Scientist: The target is a putative regulatory protein from Streptococcus.

Its sequence, possibly a single domain, is: MLDYYLESDIIDQKILLAILLTEKELTMAAACSQTTLTALKIKQYLRQFNALFKGYLRIELIKSRIYCEVLNDKREAFFMTFLPYQIL

The starting nanobody, numbered sequentially along its chain, is: QVQLVESGGGLVQAGGSLRLSCAASGITFSKYLMAWYRQDPGKQRALVARILNNGLSSYDDSVKGRFTISRDNAKNTVHLQMNSLKPEDTAVYYCNANKLSTGEQYWGQGTQVTVSS

The two are predicted to dock like this:
């Protein structure tokens, strides 16, 4: 249950994750404009995603660009485990 | 060339409803986060609602439960169903397209919504 793994009241956190999983990279500026989150909040959520989804995905922030990679052929396993939270 | 064309604005009494529509052309619609913004005189545009290409949406607290954003990816349209309208909902409403990977934005010309008491 994805809401159990993320703060249940924060739809912007779900939007951020959904964009990262589909676009695989985006600028911090794009992330801020698309989620209405501050850069500080986005950085906090990226750390939470890395911790929560350890072993499934890795997210890095390098020079104001966010990179997201699903690890070690785990893409199907990740989506099957977390799909009920509307992450495509 | 990118075009966003809004329609559906007008004058309505408090408690009434309006449905705003935005037709998009010149973009790959599925690559864009679509949104409705409003602008009051002398103020910056403020987010009202947004919708991701997969349907995941969010709303400003002031409109939750009254407004519904939707998109039709086959017709390249986005809509804002505005119910239980209040005089404070009076504003110019703008359609916005935000390219997911880059954050590049496009705006419509706006449509006036006026809610009388």
């Amino acid at each position: 249950m994805l809401d159990y793994y993320l703060e249940s009241d924060i739809i912007d956190q779900k939007i951020l994750l959904a964009i990262l999983l589909t676009e695989k990279e985006l600028t911090m500026a794009a992330a801020c404009s698309q989620t209405t989150l501050t850069a500080l909040k986005i950085k906090q959520y990226l750390r939470q995603f890395n911790a929560l989804f350890k072993g499934y995905l890795r997210i890095e922030l390098i020079k104001s660009r966010i990179y997201c990679e699903v690890l070690n052929d785990k893409r199907e396993a990740f989506f099957m485990t977390f799909l009920p939270y509307q992450i495509l | 060339q990118v075009q966003l064309v809004e329609s559906g604005g007008g004058l309505v009494q408090a408690g009434g409803s309006l449905r705003l529509s935005c037709a998009a052309s010149g973009i790959t619609f599925s690559k864009y986060l679509m949104a409705w913004y409003r602008q009051d005189p002398g103020k910056q545009r403020a987010l009202v609602a947004r919708i991701l290409n997969n349907g995941l949406s969010s709303y400003d607290d002031s409109v939750k439960g009254r407004f519904t954003i939707s998109r039709d990816n086959a017709k390249n349209t986005v809509h804002l169903q505005m119910n239980s309208l209040k005089p404070e909902d009076t504003a110019v409403y703008y359609c916005n397209a935000n390219k997911l990977s880059t954050g590049e934005q496009y705006w419509g010309q706006g449509t006036q919504v006026t809610v009388s008491s």

Colleague: Every structure and effect we discuss is computed, and none has been confirmed by experiment.

Scientist: What does T102->N do in the binder's CDR3 loop?

Colleague: It is computed to be unfavorable, so T102 stays. Threonine and asparagine both only graze the target's T27 and A30. The mutation trades a branched side chain for a more polar amide, but the contacts don't explain why that matters.

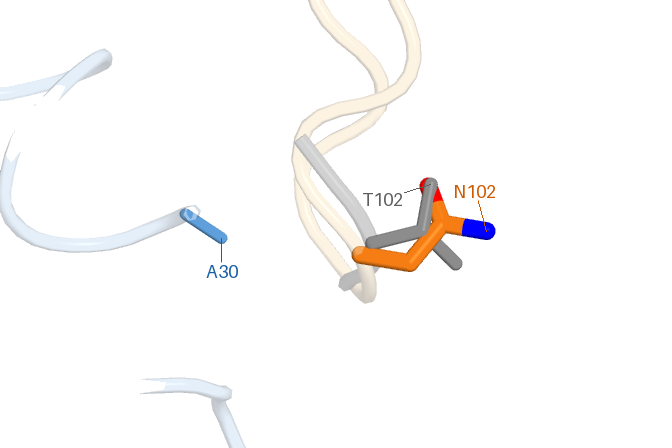
T102->N near the target's A30, with the old side chain in gray, the new one in orange and target residues in blue. Throughout, dashed lines are the polar contacts of just the one model drawn; the discussion ignores those that don't recur across predictions.

Scientist: How about N54->V, in CDR2?

Colleague: Computed binding goes down sharply. The binder's N54 lightly brushes the target's A18, Q86 and L88, and with valine there is no reliable placement of the binder. Such faint contacts hardly account for that. Asparagine may support a loop shape that valine adopts poorly, and it is kept.

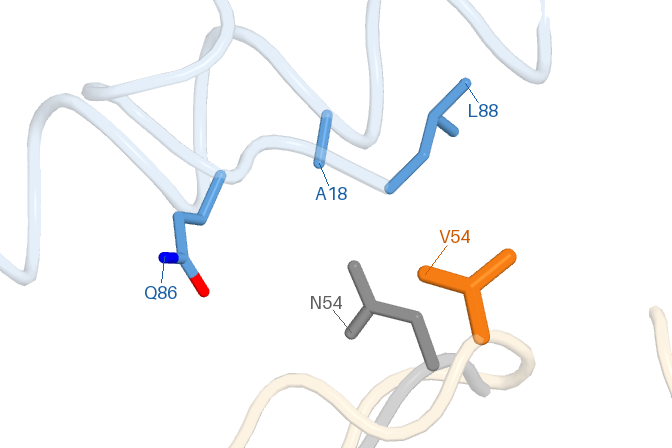
N54->V beside the target's A18, Q86 and L88.

Scientist: And R50->F, in the same loop?

Colleague: That is predicted to destabilize the complex severely and is dropped. The binder's R50 lies against the target's I15 and T35 and hydrogen bonds to the backbone of its Q34 and T35. The variant has no dependable bound arrangement, plausibly because a phenyl ring offers no hydrogen bond donor to those backbone oxygens.

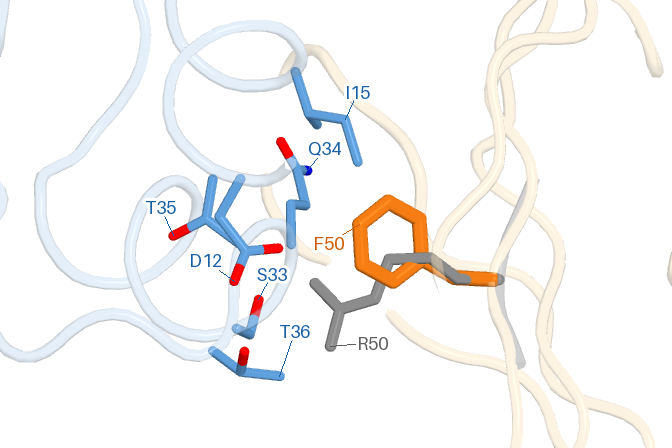
R50->F with target residues including D12, I15, Q34 and T35.

Scientist: What happens with L100->T in CDR3?

Colleague: Computed binding is about unchanged, and leucine remains. Either residue rests against the target's I19 and E23 and uses its backbone to hydrogen bond to the target's Q34. Threonine adds a hydrogen bond to E23, and the binder's L52 gains contact with the target's I15. Those gains may simply offset the loss of leucine's larger nonpolar surface.

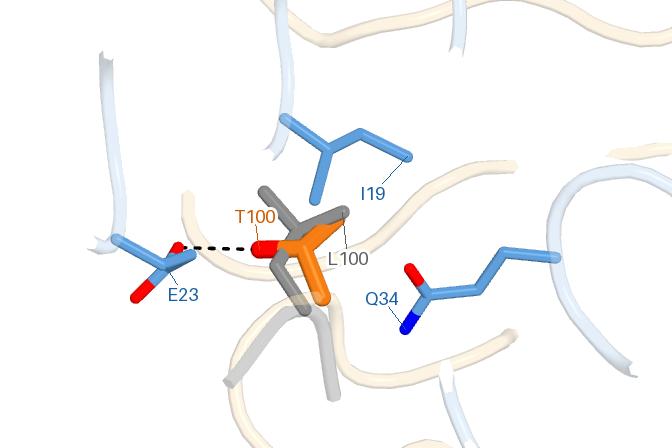
L100->T and the target's I19, E23 and Q34.

Scientist: How does G55->L fare in CDR2?

Colleague: It is predicted to stabilize the complex, making this the best design so far. Neither glycine nor leucine touches the target consistently at this stage. Nearby, the binder's L52 takes over from its R50 in packing against the target's I15. Leucine might shift or restrain the loop, but no direct contact explains the gain.

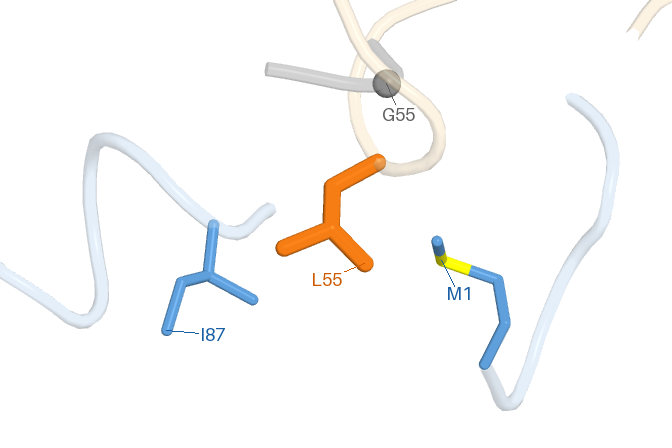
G55->L shown with the target's M1 and I87.

Scientist: With L55 in place, what does L33->I do in CDR1?

Colleague: It is expected to hurt a great deal, so leucine is retained. The binder's L33 sits against the target's Q34, whereas the isoleucine variant cannot be positioned with confidence. The side chains are equal in size, but isoleucine branches closer to the backbone, which suggests that shape matters here.

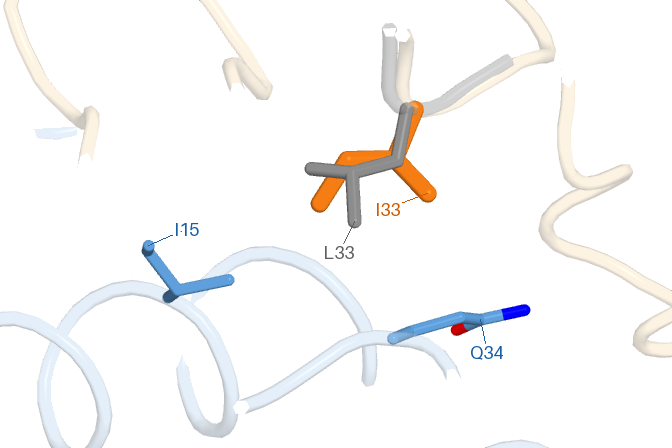
L33->I next to the target's I15 and Q34.

Scientist: What about G103->H in CDR3?

Colleague: That is computed to be highly unfavorable, and glycine stays. The binder's G103 just skims the target's A30, S33 and Q34, and histidine leaves the binding mode uncertain. There may be no room for a ring so near that target helix, or the loop may need glycine's flexibility.

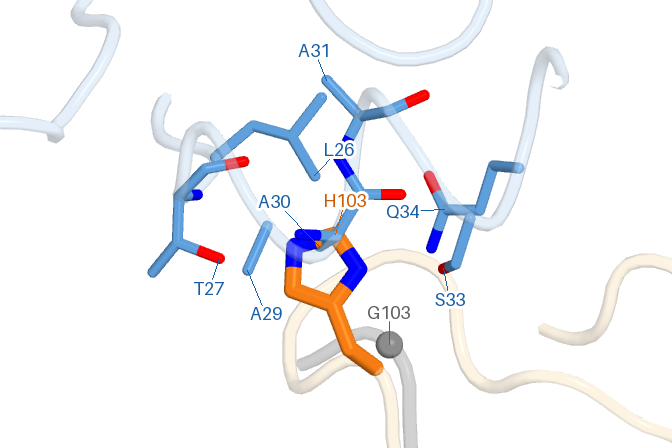
G103->H with target residues including A30, S33 and Q34.

Scientist: Back in CDR2, what comes of L56->I?

Colleague: Computed binding goes down, so L56 is kept. Leucine contacts the target's K14 and I15, while isoleucine holds only I15. The binder's R50 also replaces its L52 against I15, and loses both its packing and its backbone hydrogen bond with the target's T35. Moving the branch seems to disturb the fit of neighboring residues too.

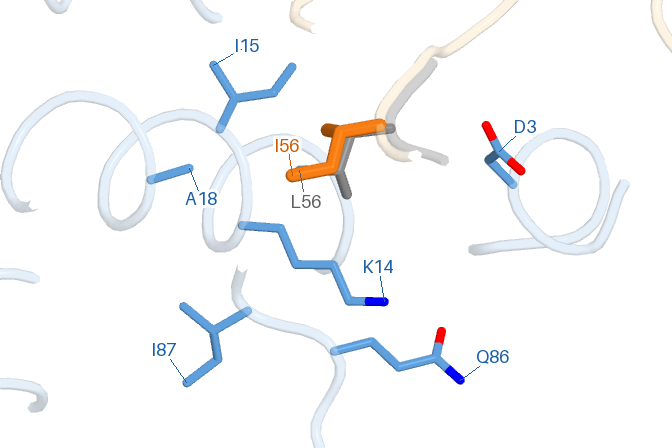
L56->I among target residues including K14, I15, A18 and I87.

Scientist: And S57->Y, next along the binder?

Colleague: This mutation is expected to help, and Y57 joins L55 in the best design so far. Serine and tyrosine each make only glancing contact with the target's I11. Tyrosine brings a much larger, aromatic surface, but the contacts leave the improvement unexplained.

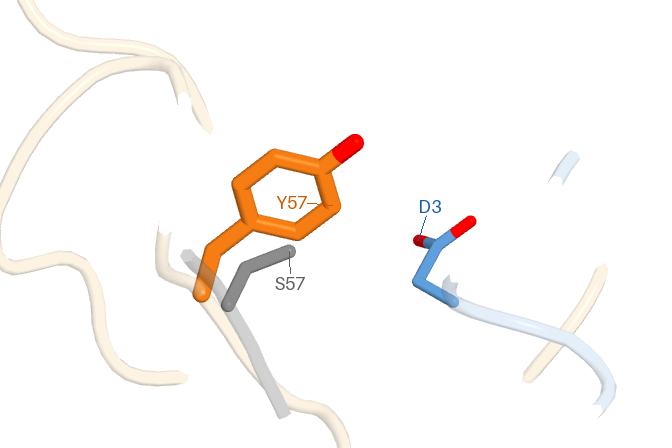
S57->Y shown with the target's D3.

Scientist: What does L100->Y do in CDR3?

Colleague: It is predicted to destabilize the complex and is set aside. Tyrosine preserves leucine's packing against the target's I19 and E23, along with the backbone hydrogen bond to its Q34. However, the binder's R50 loses its hydrogen bond to the backbone of the target's T35. The bulkier ring may alter how the binder sits.

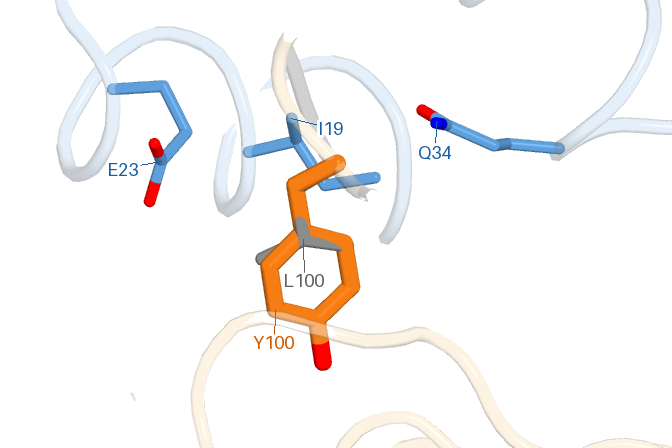
L100->Y beside the target's I19, E23 and Q34.

Scientist: How does L56->K turn out in CDR2?

Colleague: Computed binding goes down steeply, and leucine stays. In the best design so far, L56 nestles against the target's K14, I15 and now I87. With lysine, no trustworthy arrangement emerges. A positive charge is probably ill suited to a largely nonpolar site bordered by the target's own lysine.

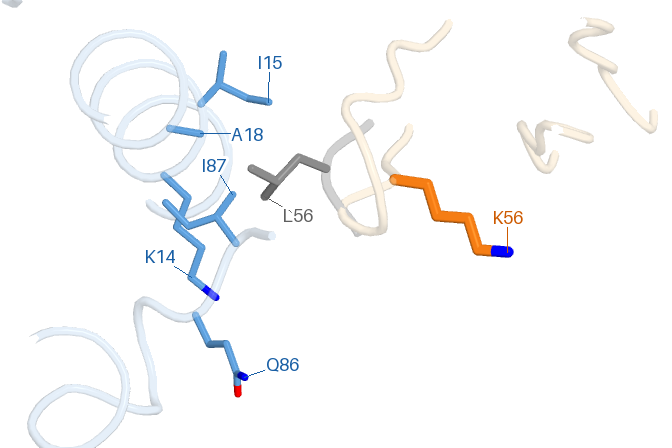
L56->K with the target's K14, I15, A18, Q86 and I87.

Scientist: What is the effect of L52->I, also in CDR2?

Colleague: It is computed to be strongly unfavorable, so it isn't carried forward. The binder's L52 covers the target's I15 and I19, a helical turn apart, and the isoleucine variant has no clear bound position. Since both side chains are hydrophobic, this patch seems to depend on leucine's particular shape.

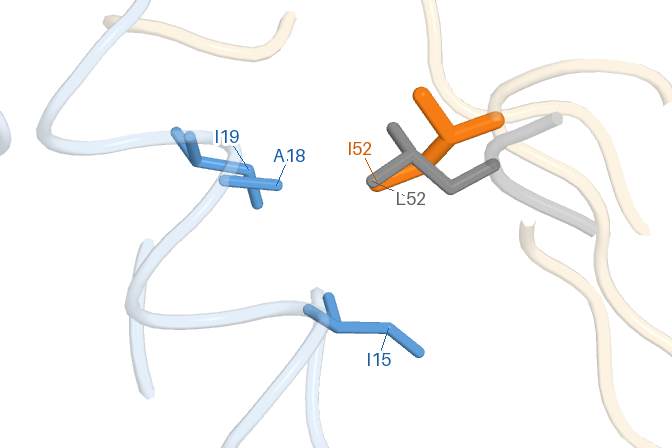
L52->I near the target's I15, A18 and I19.

Scientist: And if the binder gets Y57->K?

Colleague: That is expected to hurt, and tyrosine remains. Lysine, like tyrosine, scarcely reaches the target's I11, but the binder's L56 loses contact with the target's I87. With tyrosine ahead of both serine and lysine, its ring may support the loop indirectly.

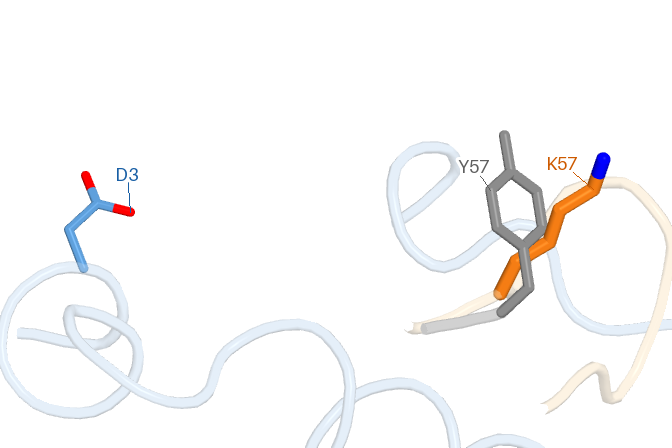
Y57->K with the target's D3.

Scientist: What about G103->S in CDR3?

Colleague: It is predicted to destabilize the complex greatly, so G103 is retained. Glycine's light touch on the target's A30, S33 and Q34 gives way to a complex that cannot be modelled reliably. Small serine shares histidine's fate, which suggests either very little space or a backbone conformation that only glycine adopts easily.

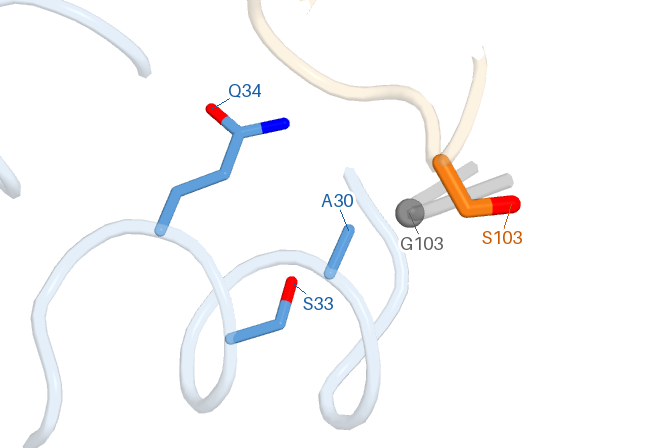
G103->S beside the target's A30, S33 and Q34.

Scientist: How does L56->W do in CDR2?

Colleague: It is expected to hurt badly and is discarded. Leucine fits among the target's K14, I15 and I87, while tryptophan leaves the binder's placement in doubt. Its ring system is probably too large. Isoleucine, lysine and tryptophan all trail leucine, so the site appears selective for shape and size as well as nonpolar character.

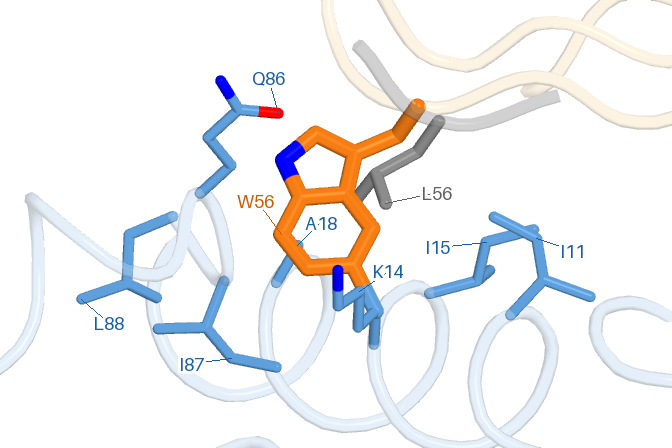
L56->W among target residues including I11, K14, I15 and I87.

Scientist: What happens with R50->K in that loop?

Colleague: Computed binding goes up, and this becomes the best design so far. By now the binder's R50 has a salt bridge to the target's D12, besides hydrogen bonds to the backbone of its Q34 and T35. Lysine keeps these while giving up arginine's packing against the target's I15 and T35. Taken with the phenylalanine variant, this suggests that charge and hydrogen bonding are what count, and the smaller lysine may supply them with an easier fit.

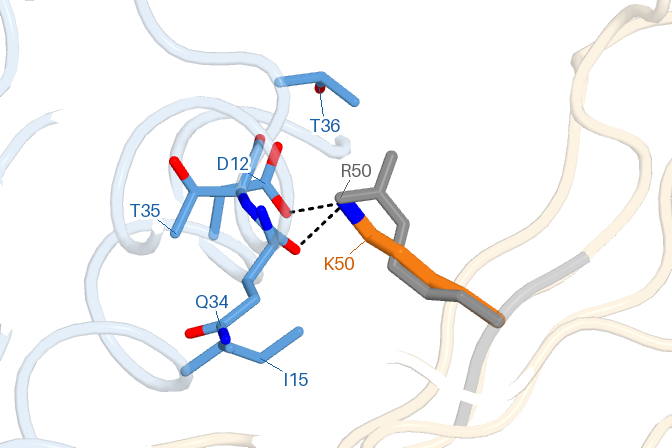
R50->K with the target's D12, I15, Q34, T35 and T36.

Scientist: And S58->R, in CDR2?

Colleague: That is computed to be unfavorable, so serine stays. The binder's S58 rests against the target's I11. Arginine keeps that contact and adds packing and a salt bridge with the target's D12, but the binder's N53 loses its hydrogen bond to the backbone of the target's I87. Since D12 already pairs with the binder's K50, another positive charge may add too little to cover that loss.

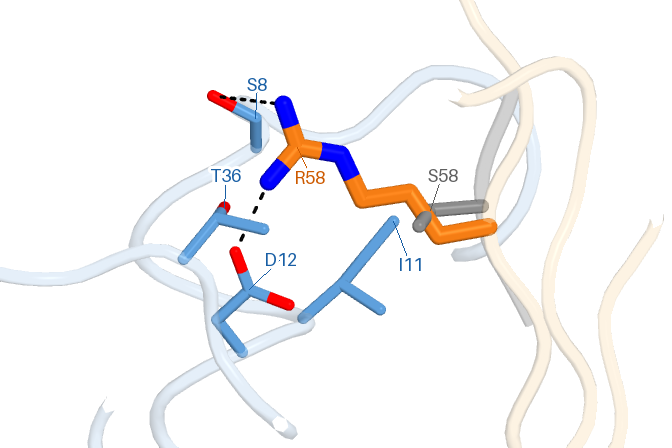
S58->R near the target's S8, I11, D12 and T36.

Scientist: Which design is best overall?

Colleague: The one combining G55->L, S57->Y and R50->K, which is computed to be far more favorable than the start and has a confidently predicted interface. In this model, the binder's L55 packs against the target's Q86, I87 and L88, contacts it lacks when first introduced.

Its sequence is: QVQLVESGGGLVQAGGSLRLSCAASGITFSKYLMAWYRQDPGKQRALVAKILNNLLYSYDDSVKGRFTISRDNAKNTVHLQMNSLKPEDTAVYYCNANKLSTGEQYWGQGTQVTVSS

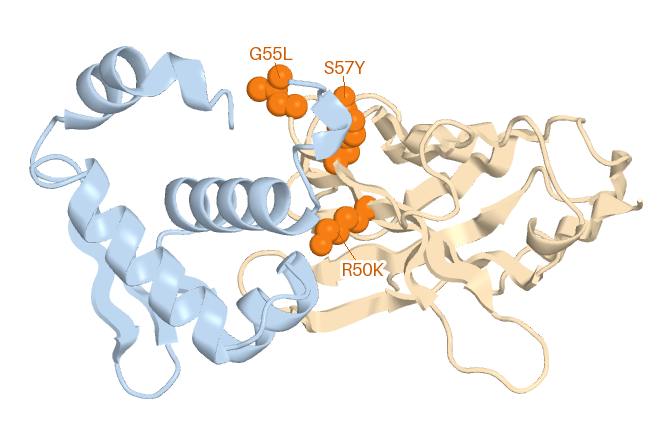
The whole final complex, with the target in pale blue, the binder in pale orange and side chains that differ from the start as orange spheres.

Scientist: So what does this target want from a binder?

Colleague: The predictions favor leucines at binder positions 52 and 56 against the target helix bearing K14, I15 and I19, and at binder position 33 against the target's Q34. At binder position 50, they favor a positive hydrogen bond donor, lysine over arginine, to engage the target's D12 and the backbone of its Q34 and T35. They also prefer the binder's N54, L55, Y57, T102 and G103, possibly in part for loop shape. Binder position 100 accepts leucine or threonine.

The modelled interface also uses binder residues that no variant probes: K31 pairs with the target's E23, N98 hydrogen bonds to the target's S33 and Q34, the K99 backbone bonds to that same Q34, and N53 bonds to the backbone of the target's I87.

On the binder, the predictions disfavor isoleucine at 33, 52 or 56, lysine or tryptophan at 56, the aromatic rings tried at 50 and 100, and even a small side chain at 103. They also favor serine over arginine at 58, where an extra salt bridge comes with a lost hydrogen bond elsewhere.